Designing a nanobody against a halobacterial output domain

The target is a halobacterial output domain-containing protein from Natrialbaceae.

Target sequence: MSSTDDSMDSADSQDGTVVTTFDPTGTERASEAIVTAVAAVHDTDRKSLGPLYDAVDPDALNALVAHAHRVADAATHELWFVYEGLDIGVRTDGEIHVRDSSTQAK

Starting nanobody (each chain is numbered sequentially as shown): DVQLVESGGGVVQPGGSLRLSCVASGYTYSFLWTGWYRQAPGKEREKVAHITSGGSTEYADSAKGRFTISRDESKNTVYLQMNSLRPEDTAAYYCRARASGSGEKYWGQGTLVTVSS

All the structures and binding effects described here are predicted by computation, and none has been measured.

Q: What does Gly101Lys + Lys105Leu, in the binder's CDR3 loop, do to the starting design?

A: The modelled interaction gets weaker, so the start remains the working design. Binder Gly101 only grazes target Gly16, while binder Lys105 forms a salt bridge with target Asp43 that leucine cannot make. That loss is a plausible cause, but the variant has no reliable predicted placement, and either swap could be responsible.

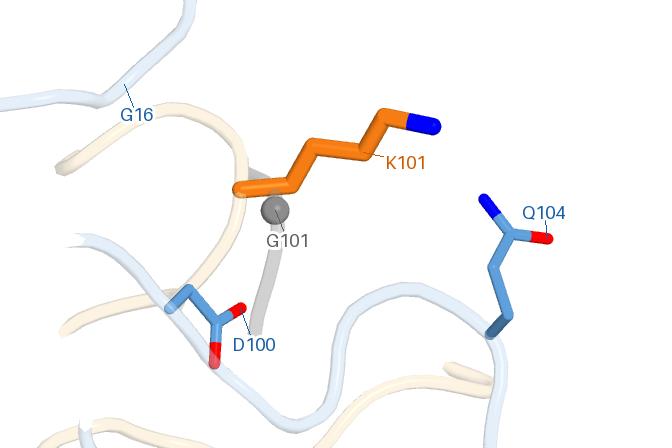
Gly101Lys beside target Gly16, Asp100 and Gln104, with the old residue in gray, the new in orange and the target in blue. In every panel, a dashed line is a polar contact in that particular model; some don't hold up in repeat predictions, and the text doesn't count them.

Q: How does Thr52Leu + Glu58Leu, in CDR2, fare?

A: It weakens the modelled interaction and is dropped. Binder Thr52 rests against target His42, and binder Glu58 hydrogen-bonds to target Thr44 while lying near the like-charged Asp45. Leucine at 58 would remove the repulsion but also the hydrogen bond, which may be a poor trade. The new contacts are too uncertain to read.

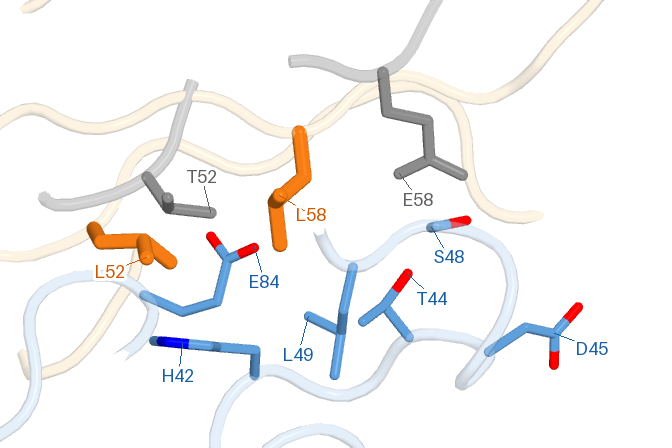
Thr52Leu + Glu58Leu near target His42, Thr44, Asp45 and Glu84.

Q: What about Ser53Leu alone, also in CDR2?

A: The modelled interaction gets stronger, and the swap joins the working design. Serine only skims target His42, Glu84, Gly85 and Leu86, whereas leucine packs against target Gly85 and Ser102. Glycine leaves its backbone exposed, and a larger nonpolar side chain probably covers that surface better.

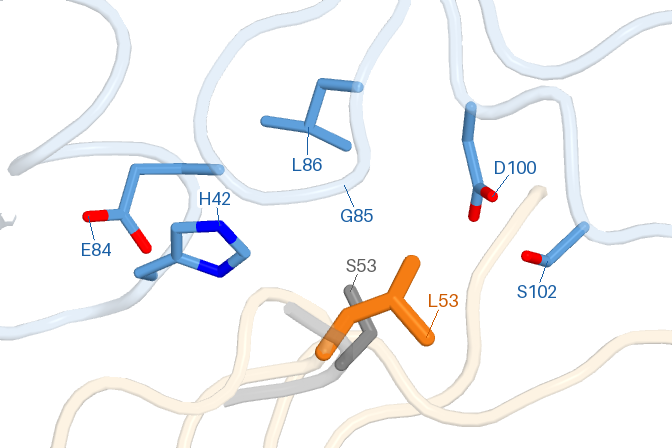
Ser53Leu with target His42, Glu84, Gly85, Leu86 and Ser102.

Q: What follows from Leu32Thr, in CDR1?

A: The result is a stronger modelled interaction, and Thr32 is kept. Leucine lies against target Val41 and Asp100. Threonine gives up that packing, hydrogen-bonds to Asp100 and retains the backbone bond to target His42. A hydroxyl plausibly suits a carboxylate better than a hydrocarbon does. Other contacts shift too: binder Glu58 gains a bond to the backbone of target Asp45, while binder Trp33 and Arg98 lose polar contacts with target Asp43.

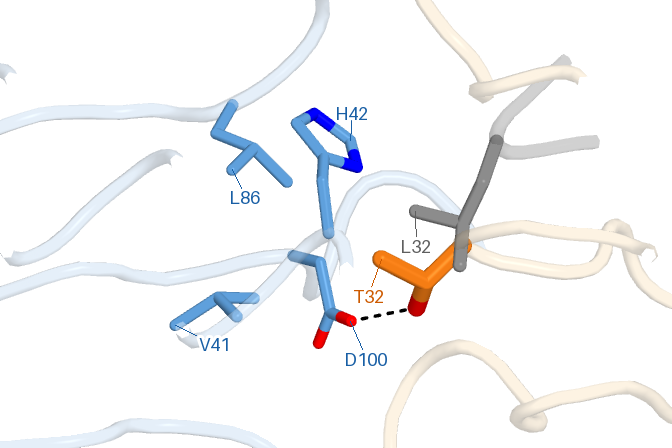
Leu32Thr among target Val41, His42, Leu86 and Asp100.

Q: How does the design respond to Thr52Tyr + Arg98Ser, in CDR2 and CDR3?

A: The modelled interaction gets much weaker, and neither swap stays. Binder Thr52 sits against target His42, and binder Arg98 bonds to the backbone of target Gly16 and pairs with Asp100. Tyrosine may crowd its site, and serine cannot supply a salt bridge, but without a dependable model of the complex both explanations are guesses.

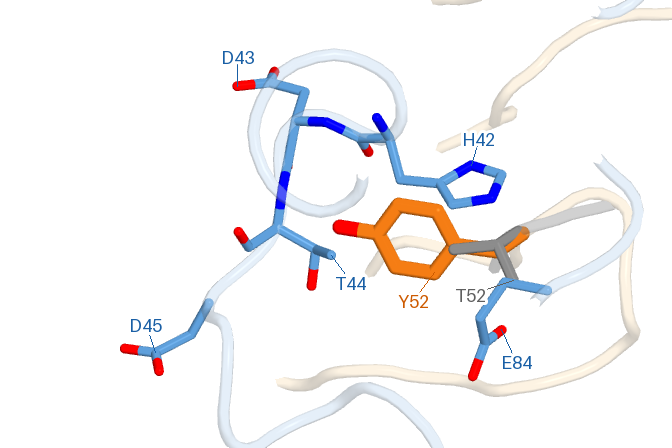
Thr52Tyr laid onto the earlier design's pose, near target His42, Asp43, Thr44 and Glu84.

Q: And Thr52Pro by itself?

A: This greatly weakens the modelled interaction, so threonine stays, packed against target His42. The variant cannot be placed with confidence. Proline restricts the backbone and lacks an amide hydrogen, so it may distort CDR2.

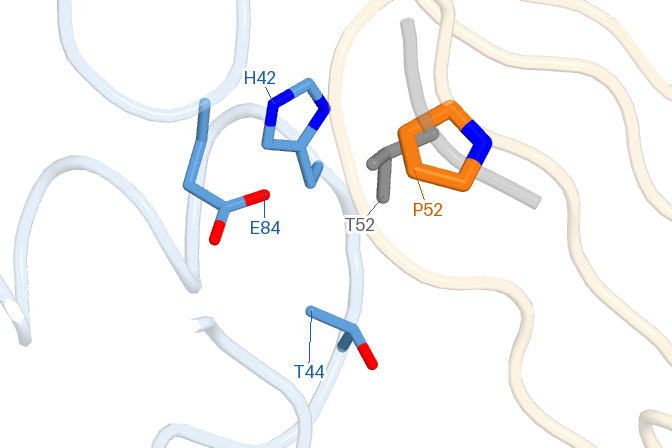
Thr52Pro with target His42, Thr44 and Glu84.

Q: What happens with Ser30Ile + Gly54Ile + Ser102Thr, one swap in each binder loop?

A: The modelled interaction becomes far weaker, and the variant is discarded. All three original residues make only glancing contact, binder Gly54 with target Glu84 and Gly85. A bulky, branched residue may fit badly in place of that glycine, though no trustworthy structure emerges to single out a swap.

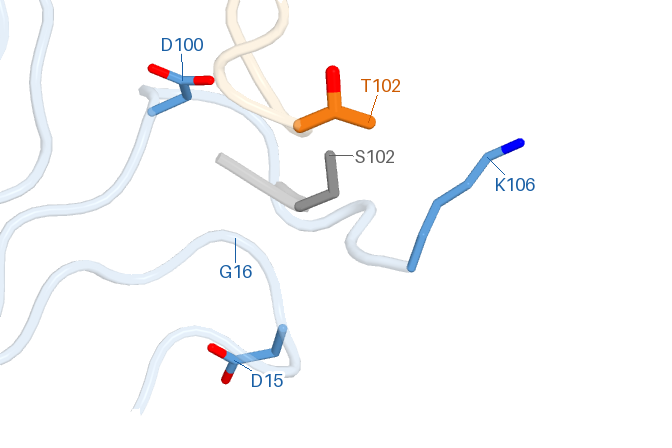
Binder Ser102Thr near target Asp15, Gly16, Asp100 and Lys106.

Q: What does Ser100Arg + Ser102Thr do in the binder's CDR3?

A: It strengthens the modelled interaction, and both swaps carry forward. Binder Ser100 simply rests on target Asp100. Arginine adds a salt bridge there, a bond to the backbone of target Ser101 and packing on target Ser102. Binder Thr102 has no steady contact. Arginine's reach and charge appear to suit this acidic spot, but the pair shares the credit.

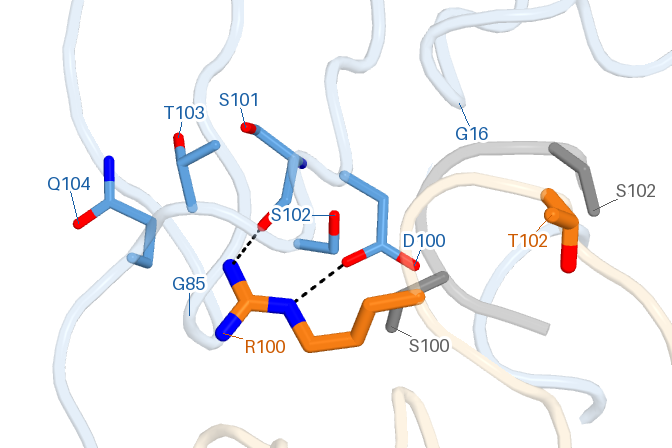
Binder Ser100Arg + Ser102Thr with target Gly16, Asp100, Ser101 and Ser102.

Q: How does Gly54Phe + Arg96Met + Gly103Ala, across CDR2 and CDR3, compare?

A: The modelled interaction is much weaker, and the working design stands. Binder Gly54 makes a backbone-to-backbone hydrogen bond with target Glu84, while binder Arg96 and Gly103 have no lasting contact. How the variant would sit is unclear. Phenylalanine may crowd the Glu84 loop, or the other swaps may reshape CDR3.

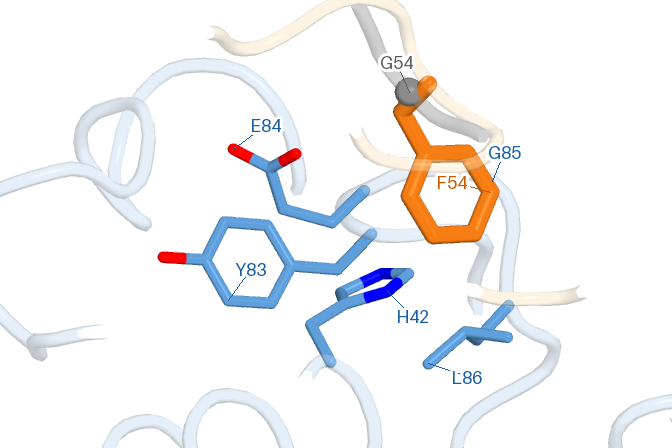
Gly54Phe superimposed on the earlier design's pose, beside target Tyr83, Glu84 and Gly85.

Q: What comes of Thr28Ile + Ser56Asn, in CDR1 and CDR2?

A: The modelled interaction weakens, so both are left behind. Binder position 28 has no steady contact either way. Asn56 keeps serine's hydrogen bond to target Glu84 and adds contacts with target Ser48. Meanwhile, binder Thr52 loses its bond to Glu84 and binder Tyr29 leaves target Ser102. With gains and losses mixed, the contacts do not clearly explain the result.

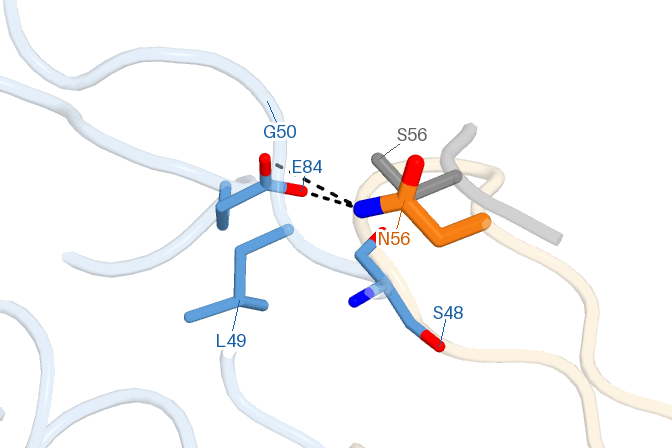
Ser56Asn with target Ser48, Leu49, Gly50 and Glu84.

Q: What about Leu53Val + Gly54Ser + Ala99Ile, in CDR2 and CDR3?

A: The modelled interaction gets stronger, and all three enter the working design. Valine covers target Gly85 as leucine does. Ser54 hydrogen-bonds to and packs against target Glu84, where glycine offers only a backbone bond. Binder residue 99 just brushes target Asp100 in either form. A small hydrogen-bond donor seems to suit position 54, although its effect is not isolated.

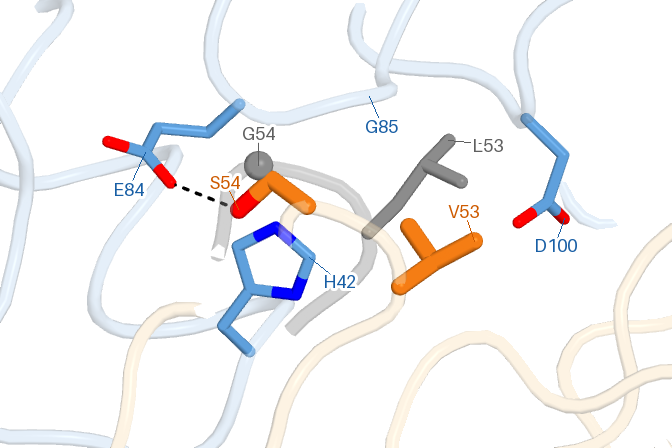
Leu53Val + Gly54Ser near target His42, Glu84 and Gly85.

Q: Where does Thr52Pro + Ser54Gly, in CDR2, lead?

A: To a much weaker modelled interaction, so it is not adopted. Proline still touches target His42, but Gly54 has no hold on target Glu84. Binder Lys47 also loses its salt bridge to target Asp43, and binder His50 its packing there. Given proline's effect alone, a disturbed CDR2 backbone is a reasonable inference.

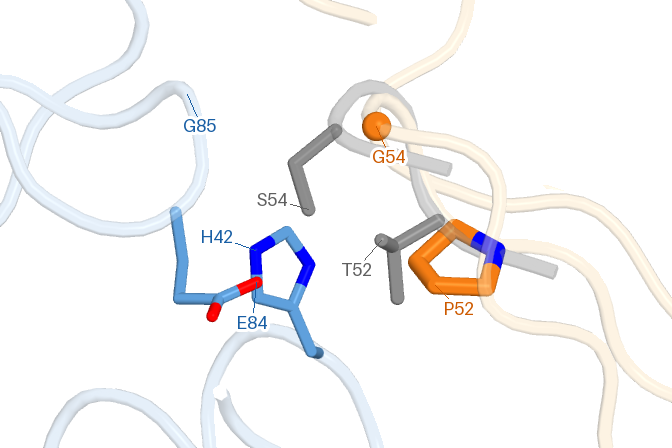
Thr52Pro + Ser54Gly with target His42, Glu84 and Gly85.

Q: How does Thr52Ile + Ser56Arg fare in the same loop?

A: The modelled interaction grows stronger, and this becomes the working design. Isoleucine keeps the packing on target His42 and extends it to Glu84. Arginine trades serine's hydrogen bonds to target Ser48 and Glu84 for a salt bridge with Glu84, and lies along Leu49 and Gly50. Broader packing and complementary charge may both contribute.

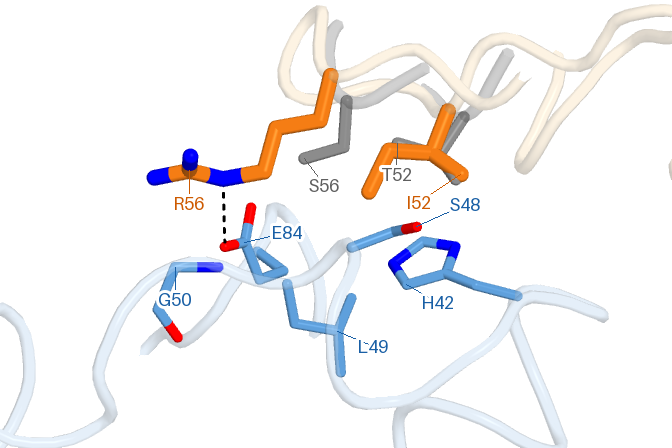
Thr52Ile + Ser56Arg among target His42, Leu49, Gly50 and Glu84.

Q: What does Tyr27Gln do in CDR1?

A: The modelled interaction is essentially unchanged, and tyrosine stays. Neither residue keeps in contact with the target, which probably explains the indifference. A salt bridge appears between binder Lys105 and target Asp9 without evident benefit.

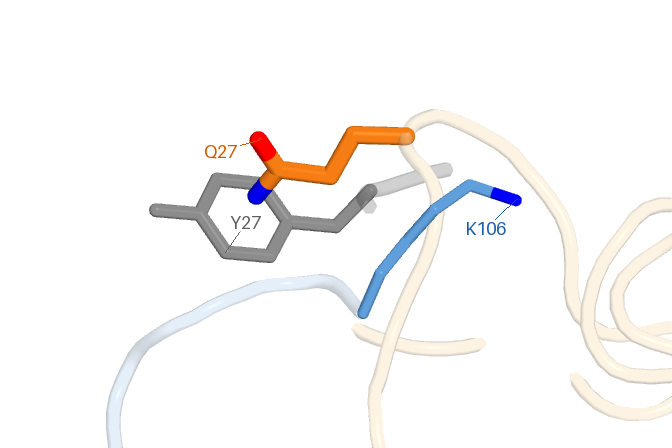
Tyr27Gln shown with target Lys106.

Q: What if Ile52Thr + Arg100Ser + Thr102Ser restores three of the binder's starting residues?

A: The modelled interaction gets weaker, and the reversals are rejected. Thr52 packs against target His42 but no longer Glu84. Ser100 loses arginine's salt bridge to target Asp100 and its bond to the backbone of Gly85. Binder residue 102 stays peripheral. The losses at 52 and 100 are the likelier causes, in unknown proportion.

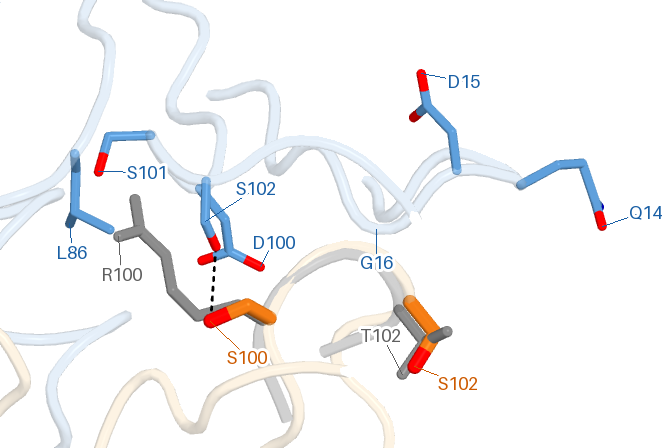
Binder Arg100Ser + Thr102Ser near target Asp15, Gly16 and Asp100.

Q: What is the effect of Glu58Leu + Arg98Asn, in CDR2 and CDR3?

A: The modelled interaction weakens sharply, and neither is kept. Leucine preserves packing on target Thr44 and Ser48 but loses glutamate's hydrogen bonds to both and to the backbone of Asp45. Asn98 merely grazes target Val41, giving up arginine's links to target Gly16 and Asp100. Polar contacts at one or both positions seem to outweigh any relief of the repulsion from Asp45.

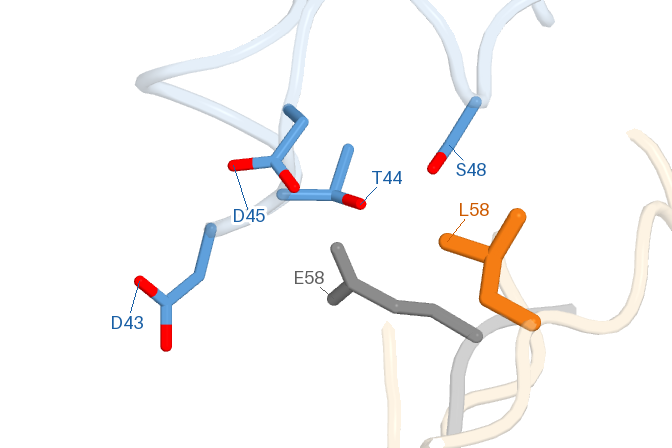
Glu58Leu beside target Asp43, Thr44, Asp45 and Ser48.

Q: And Arg100Thr alone, in the binder's CDR3?

A: The modelled interaction stays about level, and the working design retains arginine. Threonine still packs against target Asp100, though the salt bridge and the bond to target Gly85 are gone. That salt bridge therefore seems less important than it looks, and packing may be enough here.

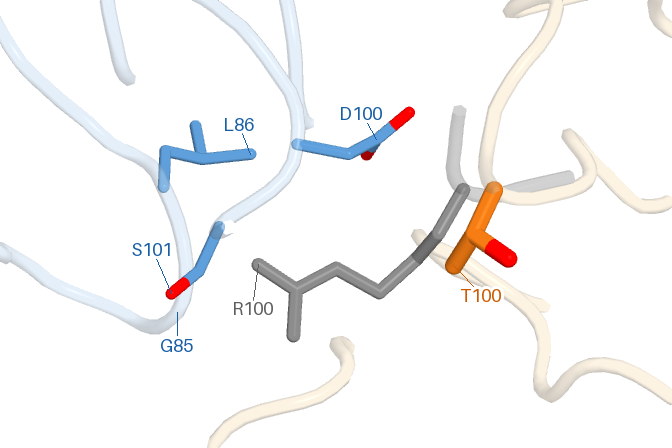
Binder Arg100Thr with target Gly85, Leu86, Asp100 and Ser101.

Q: How does Trp33Ser + Arg100Lys + Thr102Leu, in the binder's CDR1 and CDR3, turn out?

A: It gives a far weaker modelled interaction and is set aside. Trp33 covers target His42 and Asp43 and bonds to the backbone of Val41, whereas serine reaches only His42. Binder Tyr37, Lys47 and His50 also lose polar contacts with Asp43. Binder Lys100 keeps only packing on target Asp100, and binder Leu102 hardly touches the target. Since position 100 tolerates threonine, the missing tryptophan ring is the leading suspect.

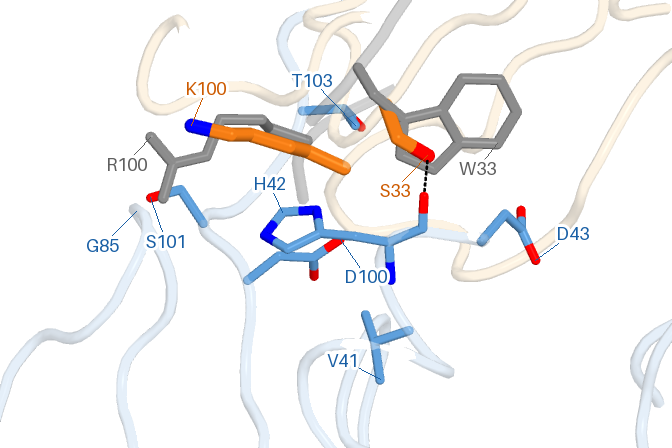
Trp33Ser + Arg100Lys near target Val41, His42, Asp43 and Asp100.

Q: What happens with Val53Ser + Arg56Thr + Arg100Ser, in CDR2 and CDR3?

A: The modelled interaction gets weaker, leaving the working design as it is. Ser53 loses valine's close fit on target Gly85. Thr56 hydrogen-bonds to target Glu84 but lacks the salt bridge and the reach to Leu49 and Gly50. Binder Ser100 retains only packing on target Asp100. The loss may be spread across these smaller side chains.

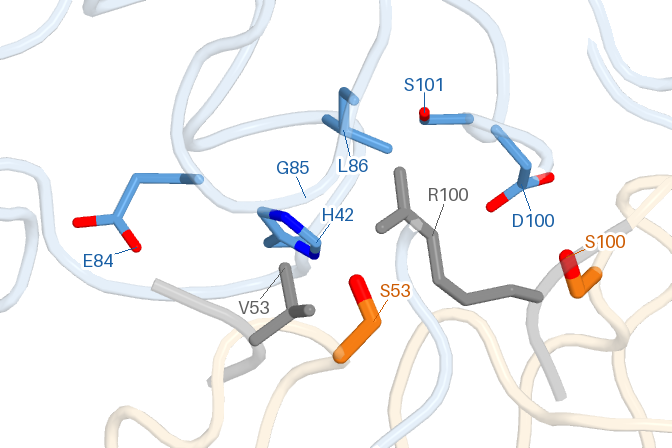
Val53Ser + Arg100Ser with target His42, Glu84, Gly85 and Asp100.

The best design overall carries Leu32Thr + Thr52Ile + Ser53Val + Gly54Ser + Ser56Arg + Ala99Ile + Ser100Arg + Ser102Thr. Its modelled interaction is much stronger than that of the start, and its interface is predicted with confidence.

Final sequence: DVQLVESGGGVVQPGGSLRLSCVASGYTYSFTWTGWYRQAPGKEREKVAHIIVSGRTEYADSAKGRFTISRDESKNTVYLQMNSLRPEDTAAYYCRARIRGTGEKYWGQGTLVTVSS

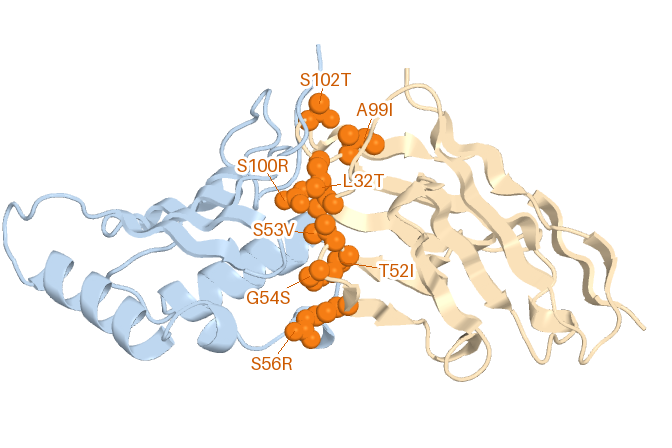
The whole final complex, with the target in pale blue, the binder in pale orange and the side chains that differ from the start as orange spheres.

The predictions favor a binder that packs around target His42 and offers hydrogen-bond donors or positive charges to target Asp43, Glu84 and Asp100. Binder Trp33 supplies a large ring over His42 and Asp43, supported by Tyr37, Lys47 and His50. Around target Glu84 and Gly85, the favored CDR2 has isoleucine at 52, a nonpolar side chain at 53, a small polar one at 54 and arginine at 56, while binder Glu58 hydrogen-bonds to target Thr44, Asp45 and Ser48. Facing target Asp100, the favored binder residues are threonine at 32, arginine at 98, and arginine or threonine at 100.

The predictions argue most directly against proline at binder position 52. With less certainty, because those swaps come in combinations, they also disfavor tyrosine at 52, bulky residues at 54, leucine at 58, and small replacements for Trp33 or Arg98.